The target is Antitoxin, with the sequence MTTLSITEASRSGLSALVAAAEEGHDTALSRHGKVVAEVVSAQEIARLRQDRETLRDAALVMARFATDSGVRTTLDEAMEFFNLDRAELEAENAEEAKSADS

The starting minibinder was SEAEELRKENMQTLALIKRIAKREGIMSSLVENQIAIIKAAIENTEASQETIEVLLNILINLMIEIEREEERRRRQ

Folding the sequences together gives this model.
Amino acid sequence: MTTLSITEASRSGLSALVAAAEEGHDTALSRHGKVVAEVVSAQEIARLRQDRETLRDAALVMARFATDSGVRTTLDEAMEFFNLDRAELEAENAEEAKSADS
Amino acid sequence: SEAEELRKENMQTLALIKRIAKREGIMSSLVENQIAIIKAAIENTEASQETIEVLLNILINLMIEIEREEERRRRQ
Repeated sequence: MTTLSITEASRSGLSALVAAAEEGHDTALSRHGKVVAEVVSAQEIARLRQDRETLRDAALVMARFATDSGVRTTLDEAMEFFNLDRAELEAENAEEAKSADS
Repeated sequence: SEAEELRKENMQTLALIKRIAKREGIMSSLVENQIAIIKAAIENTEASQETIEVLLNILINLMIEIEREEERRRRQ
């Protein structure tokens, strides 16, 4: 991590900061000796945002796992709840699989 | 092998659950992410069948809760 003041970053040029970020070399920007921002690639930020969402969802699953009552709902009971026919669902999946192959 | 047959059965179950979510219009990002987590667990050789069954049940119950909540909202 390279740290530059705002003035130093301006003198280095925006293209140089962007190119470094695209290569995985982030630049920290300081104001009055305190880091206040970082220059990172758009791909890295998108990945971090996806990771945060995935971790949040994994934590929710783990919380439900830890508080599991032991009561089980079978797939057939779920289909009754939703008023759906197993054979129809299986046929739709088989048709979708054929389309994916072509 | 027994392990490969169980993996196939689990993937079939997951595919049916995914179809239900699509048909019922409850395919949210949360439901999609849970499907992906379960798919990864099925493909993971260290995940027990018991763990996979609990994860499948958690997803089923989440989907039922979503539908019940939508029913309550419509009635207000």

All structures and effects on binding were predicted by computation, and none was measured.

## Mutant 1: N33Q/I58V/E70K

The N33Q/I58V/E70K variant of the binder lost predicted affinity, leaving the starting design as the current lead. Gln33 gave up the asparagine's hydrogen bond to target Asp57, and Val58 only grazed target Phe65, where isoleucine had packed against both Arg64 and Phe65. Binder position 70 made no steady contact either way. Helix 2 also lost its packing on target Ala58 and Val61.

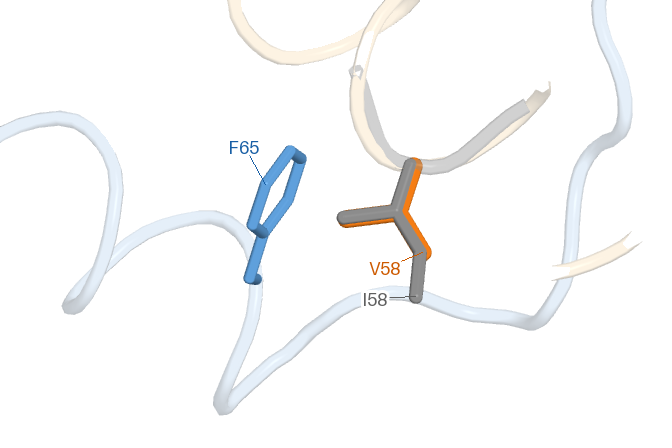
I58V near target Phe65, with the old binder laid onto the new pose, the old side chain gray, the new one orange and target residues blue. Here and below, any dashes link polar atoms that lie close in one sampled model; only those that persist from model to model count as bonds in the text.

## Mutant 2: A47V/I58V/E67G

The predicted consequence of A47V/I58V/E67G was preserved binding, and the lead stood. Val58 kept target Arg64 but not Phe65, while binder position 47 stayed out of contact. Gly67 gave up most of the glutamate's packing on target Phe81 and Phe82, suggesting that this contact was dispensable.

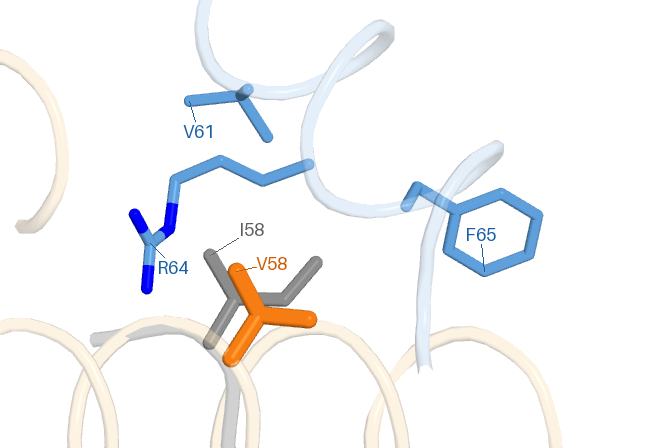
I58V with target Val61, Arg64 and Phe65.

## Mutant 3: A15F/N33H/I58E

With A15F/N33H/I58E, modelled binding held, and the swaps were not kept. Glu58 traded hydrophobic packing for a salt bridge to target Arg64, perhaps offset by the nearby negative charge of target Asp68. His33 still hydrogen-bonded to target Asp57, and Phe15 retained the backbone hydrogen bond to target Asn93.

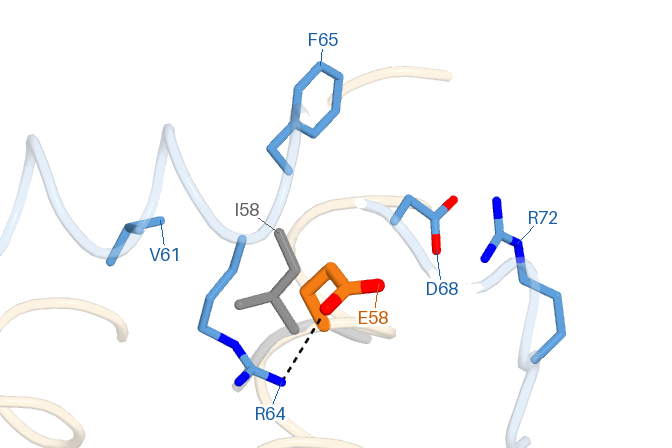
I58E among target Arg64, Phe65 and Asp68.

## Mutant 4: R19Y/N33K/V54L

Applied to the current lead, R19Y/N33K/V54L strongly disfavored predicted binding. No reliable complex emerged. Binder Arg19 had formed salt bridges with target Glu92 and Glu96, which tyrosine cannot replace, but the swaps facing target Asp57 and Phe65 may have contributed too.

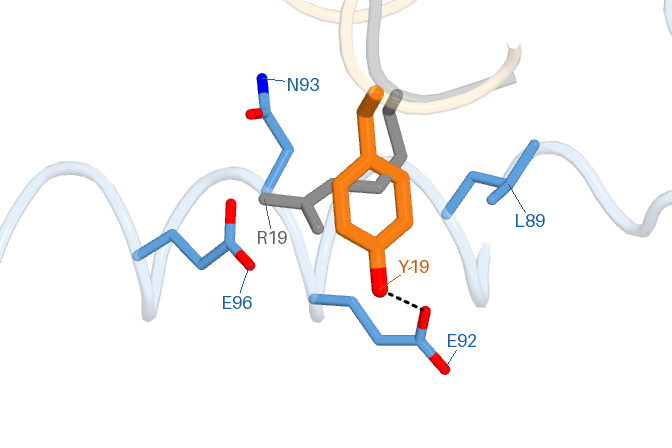
R19Y with target Leu89, Glu92, Asn93 and Glu96.

## Mutant 5: R19H/E24W/I58Y

The R19H/E24W/I58Y variant lost much of its predicted affinity and could not be placed with confidence. Histidine, shorter and mostly neutral, probably could not reproduce the salt bridges of binder Arg19. The other swaps added bulky rings at positions that had faced target Phe82 and Phe65.

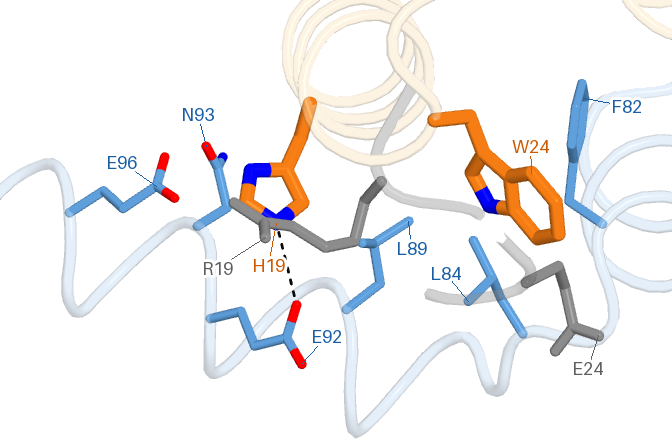
R19H/E24W with target Phe82, Leu84, Glu92 and Glu96.

## Mutant 6: Q12H/E24K/T51S

The computed consequence of Q12H/E24K/T51S was strengthened binding, making this the current lead. Where glutamine had made no steady contact, His12 hydrogen-bonded to and packed against target Glu90. Lys24 kept target Phe82 and added Leu84, plausibly through its long aliphatic stem. Ser51 had no steady partner, so the helix 1 swaps seemed the likelier contributors.

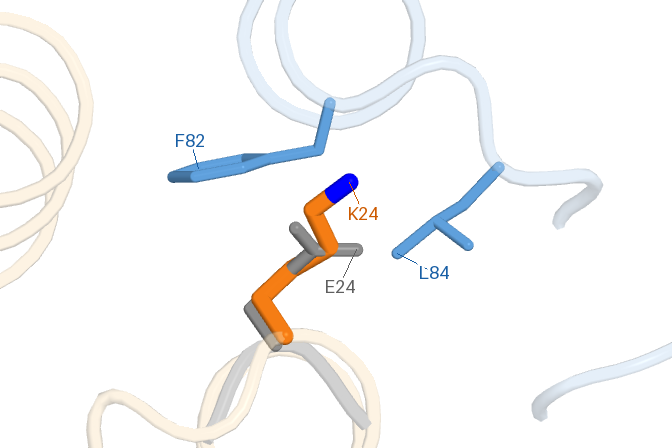
E24K beside target Phe82 and Leu84.

## Mutant 7: A15T/I37P/E65S

With A15T/I37P/E65S, predicted binding worsened sharply. Ser65 lost the salt bridge to target Arg64, and Thr15 packed against target Asn93 without the earlier backbone hydrogen bond. Pro37 lost contact with target Ala58 and, lacking an amide hydrogen, may also have distorted the binder's helix 2.

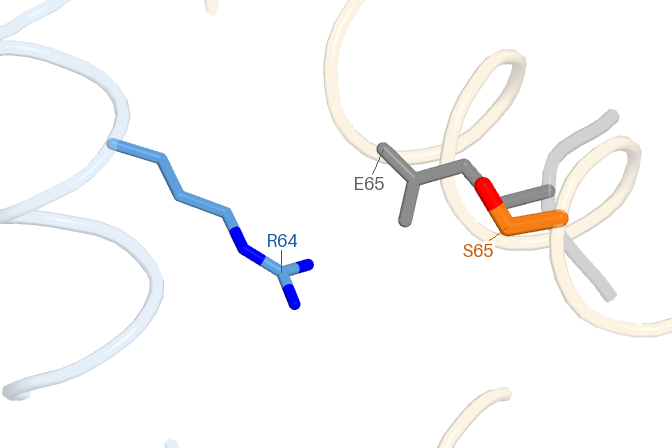
E65S beside target Arg64.

## Mutant 8: L16Q/I17M/M63W

On the current lead, L16Q/I17M/M63W heavily disfavored modelled binding, leaving no trustworthy pose. Binder Leu16 had nestled among target Leu75, Met79, Leu89 and Glu90, a largely hydrophobic site likely to suit glutamine poorly. The swaps near target Leu75 and Phe82, at binder positions 17 and 63, could have added to the loss.

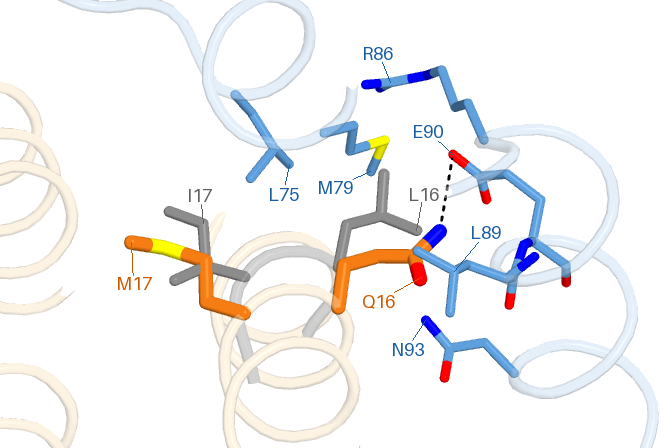
L16Q/I17M with target Leu75, Met79 and Leu89.

## Mutant 9: L16V/I17L/I60N

The L16V/I17L/I60N variant suffered a large loss of predicted affinity, and its placement was uncertain. Valine is hydrophobic, but shorter than leucine and less suited to a helix, so it may have underfilled the site of binder Leu16. I60N also removed a nonpolar side chain that had rested on target Thr73.

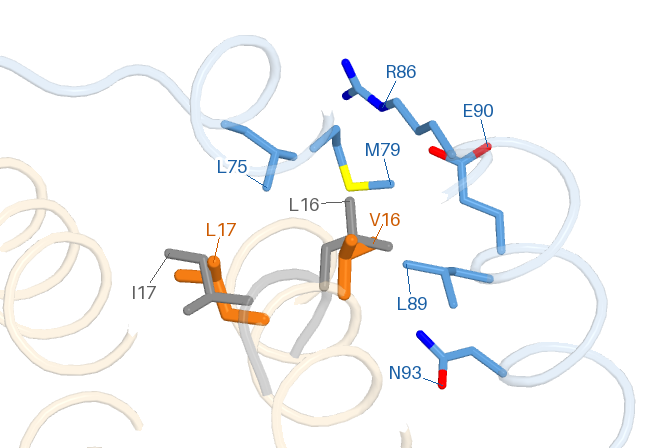
L16V/I17L with target Leu75, Met79 and Leu89.

## Mutant 10: L16R/S29Y/N61S

The predicted result of L16R/S29Y/N61S was greatly weakened binding, with no dependable structure. Arg16 put a charge where leucine had met hydrophobic target residues, and Ser61 may have been too short to keep the hydrogen bond to target Thr73. Binder Ser29 had only brushed target Asp57.

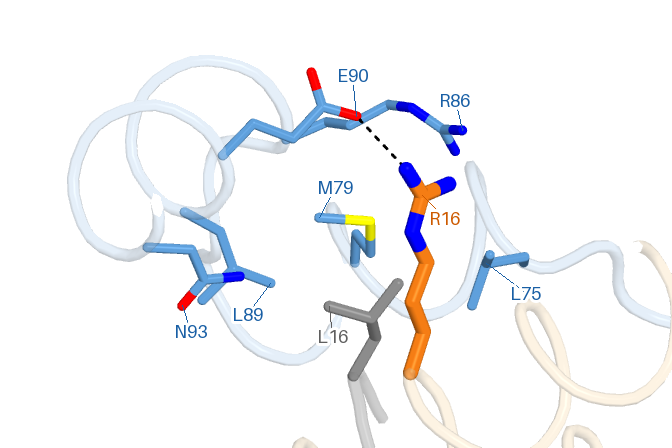
L16R with target Leu75, Met79, Arg86 and Leu89.

## Mutant 11: H12M/R19E/I26H/M63Q

For H12M/R19E/I26H/M63Q, computed binding became far worse, and the binder sat differently. Glu19 lay near target Glu92, presumably turning attraction into repulsion. His26 and Gln63 both lost their predecessors' packing on target Phe82, while Met12 lay against target Arg86, Leu89 and Glu90 without the histidine's hydrogen bond.

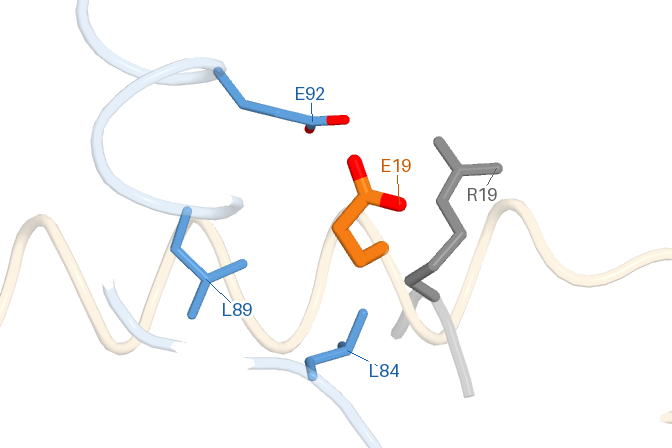
R19E near target Leu84, Leu89 and Glu92, with the old binder laid onto the new pose.

## Mutant 12: I26V/N57W/L62W

Applied to the current lead, I26V/N57W/L62W disfavored predicted binding. Both tryptophans found packing, Trp57 on target Phe65, Arg72 and Thr73, and Trp62 on target Val61 and Arg64. That apparently did not repay the losses, which included binder Asn57's hydrogen bonds to the target backbone at Val71 and Thr73 and binder Ile26's contact with target Phe82.

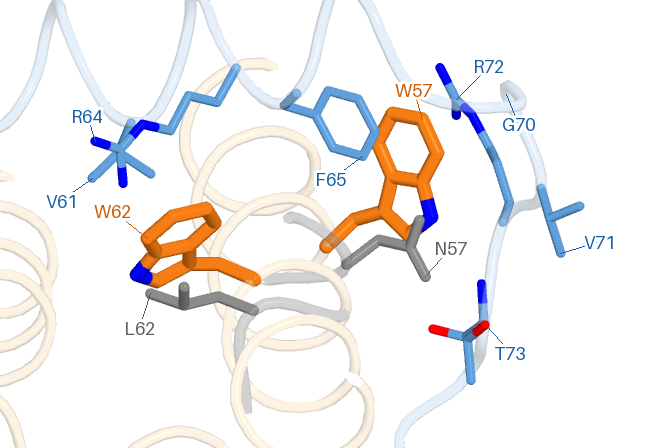
N57W/L62W with target Val61, Arg64, Phe65, Arg72 and Thr73.

## Mutant 13: I17L/T45P/V54I/M63L

The I17L/T45P/V54I/M63L variant gained predicted affinity and became the current lead. Leu17 settled against target Leu75, which isoleucine had only skimmed, and the larger Ile54 reached target Asp68 as well as Phe65. Leu63 kept target Phe82, and Pro45 sat in a loop without steady contact. A closer fit may explain the gain, though no swap was tested alone.

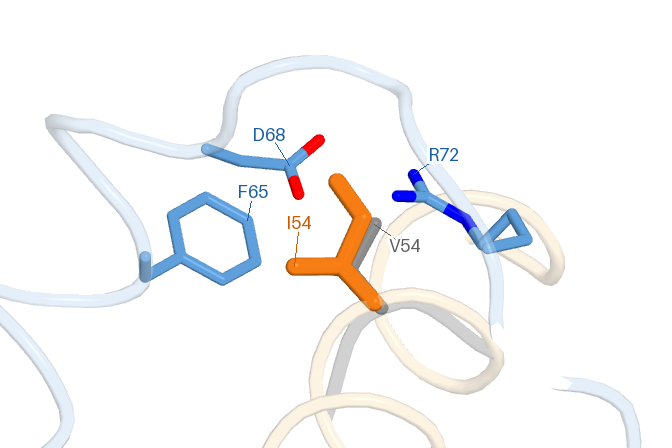
V54I with target Phe65, Asp68 and Arg72.

## Mutant 14: A15Q/L16K/K22R

The modelled consequence of A15Q/L16K/K22R was much weaker binding. Lys16 formed a salt bridge to target Glu90, but lost target Met79 and approached the positive charge of target Arg86. Gln15 dropped the backbone hydrogen bond to target Asn93, and Arg22 did not maintain the lysine's salt bridge to target Glu96.

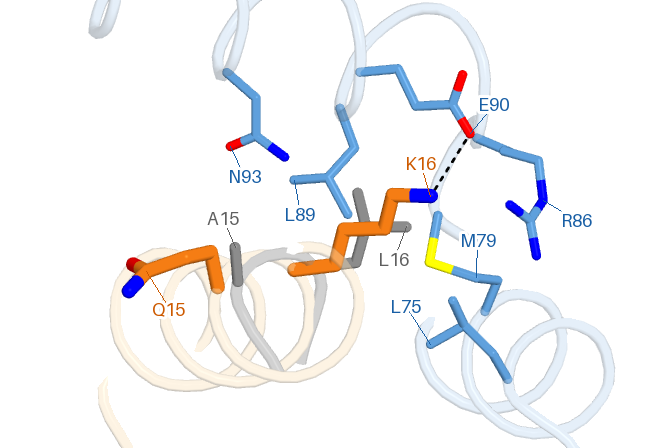
A15Q/L16K with target Met79, Arg86, Glu90 and Asn93.

## Mutant 15: I38T/I54T/I58V/E71A

With I38T/I54T/I58V/E71A, predicted binding held, and the lead was unchanged. Thr54 kept its packing and added a hydrogen bond to target Arg72, while Val58 exchanged target Phe65 for Asp68. Binder positions 38 and 71 remained out of contact. This partly polar patch of the target seemed to tolerate smaller side chains.

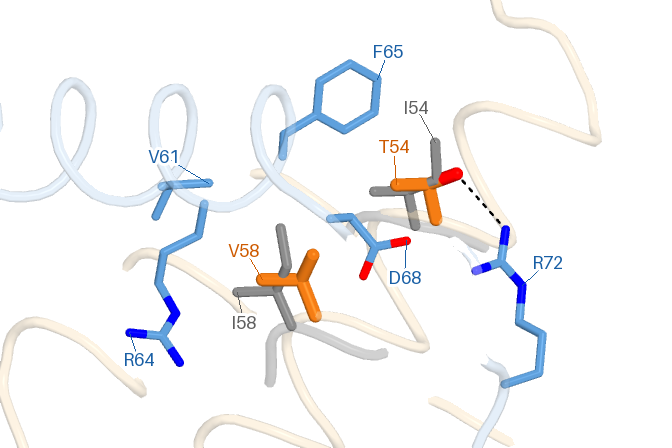
I54T/I58V with target Arg64, Phe65, Asp68 and Arg72.

## Mutant 16: L6I/K24E/N33Q

Introduced into the current lead, L6I/K24E/N33Q strongly disfavored computed binding. Binder Lys24 had by now acquired a hydrogen bond to the backbone of target Phe82, which glutamate cannot donate, and the reversion also lost target Leu84. Gln33 no longer hydrogen-bonded to target Asp57, and binder Ile37 let go of target Ala58 and Val61. Binder position 6 stayed out of contact.

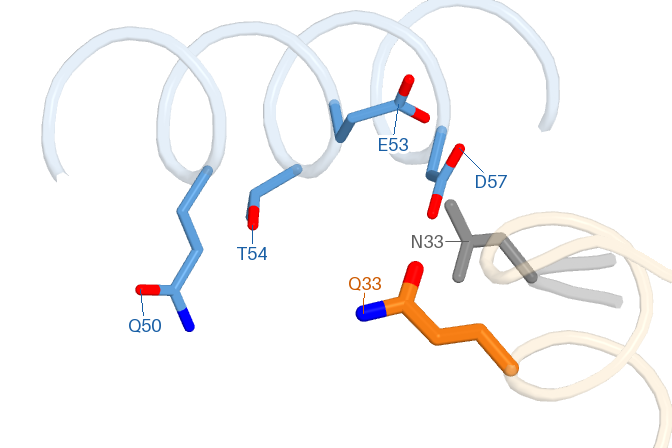
N33Q with target Glu53, Thr54 and Asp57.

## Mutant 17: L17N/I20V/N33K

The L17N/I20V/N33K variant fell steeply in predicted affinity. Asn17 scarcely reached target Leu75, Val20 lost target Leu89, and binder Leu16 came away from target Leu75 and Met79, suggesting that helix 1's hydrophobic face had loosened as a unit. Lys33 touched target Asp57 but formed neither a hydrogen bond nor a salt bridge.

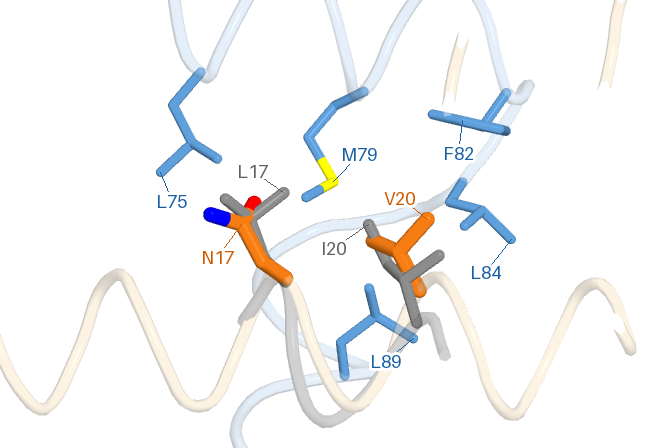
L17N/I20V with target Leu75, Met79, Phe82 and Leu89.

## Mutant 18: H12A/I54W/L62Y

The predicted outcome of H12A/I54W/L62Y was preserved binding, so the lead stayed. Ala12 gave up target Glu90, and helix 1 shed some hydrophobic packing. Meanwhile Trp54 added a hydrogen bond to target Asp68 and Tyr62 leaned on target Arg64, so gains and losses may have cancelled.

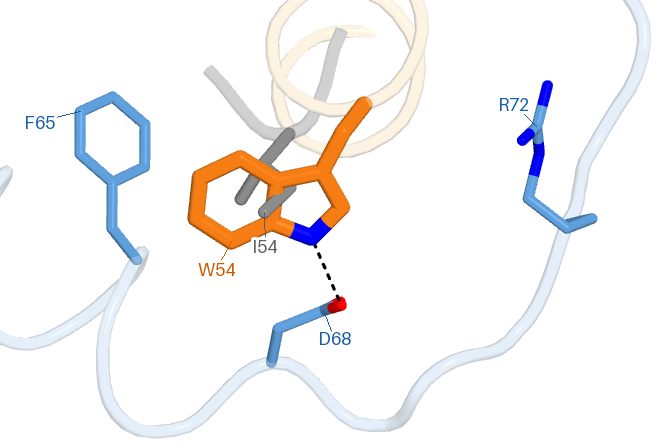
I54W with target Phe65, Asp68 and Arg72.

## Mutant 19: N33Q/Q34A/L62I

With N33Q/Q34A/L62I, predicted binding improved, giving a new lead. Gln33 traded its hydrogen bond to target Asp57 for added packing on target Ala58, while binder Ser29 gained hydrogen bonds to target Glu53 and Asp57. Ala34 hardly met target Val61, but Ile62 now packed against target Arg64. N33Q had appeared in two losing mutants, so context probably mattered, with the smaller Ala34 perhaps letting helix 2 resettle.

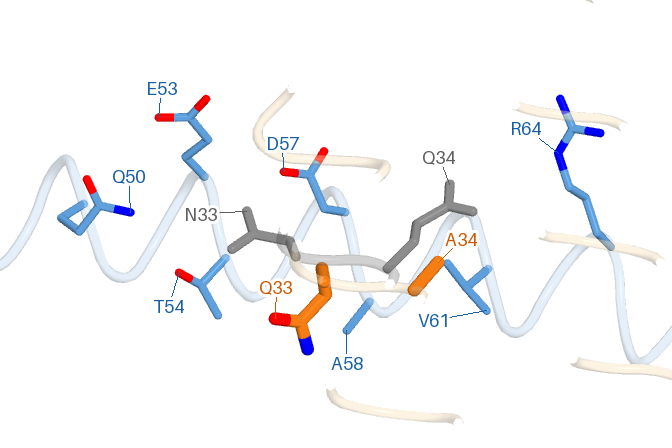
N33Q/Q34A with target Glu53, Asp57, Ala58 and Val61.

## The final design

Mutant 19 was the best design overall, with a confidently modelled interface and far better predicted binding than the start. It carried Q12H/E24K/T51S, I17L/T45P/V54I/M63L and N33Q/Q34A/L62I.

Its sequence was SEAEELRKENMHTLALLKRIAKRKGIMSSLVEQAIAIIKAAIENPEASQESIEILLNILINILIEIEREEERRRRQ

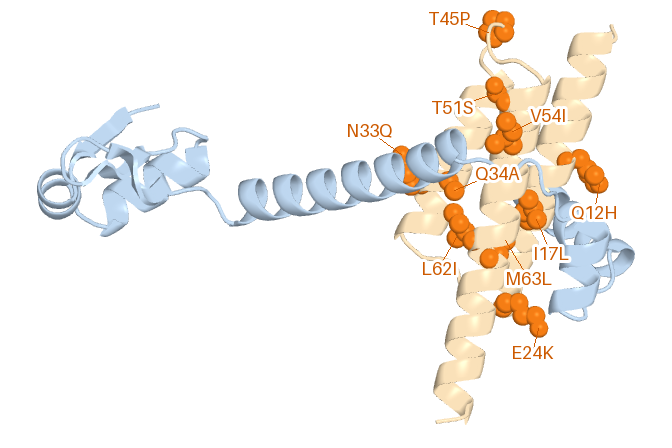
The final complex, with the target pale blue, the binder pale orange and side chains that differ from the start as orange spheres.

## What this target wants

The predictions favored a hydrophobic face on helix 1, with binder Leu16, Leu17 and Ile20 covering target Leu75, Met79, Phe82, Leu84 and Leu89. Beside it, they favored positive side chains at binder positions 19, 22 and 23, facing target Glu92 and Glu96, and lysine at 24 against target Phe82 and Leu84. Every mutant that replaced binder Leu16 or Arg19 fared far worse, although each carried other swaps too.

On helix 3, the favored designs kept hydrogen-bonding Asn57 and Asn61 against the target's Val71 to Thr73 loop, acidic Glu65 against target Arg64, and hydrophobic residues at 63 and 64 by target Phe81 and Phe82. On helix 2, they kept a hydrogen bond to target Asp57, from either position 33 or 29. Binder positions 54, 58 and 62 appeared more permissive.

The predictions argued against polar, charged or shortened side chains on helix 1's hydrophobic face, acidic residues at binder positions 19 and 24, proline within helix 2, and trading hydrogen bonds to the target's backbone for bulk.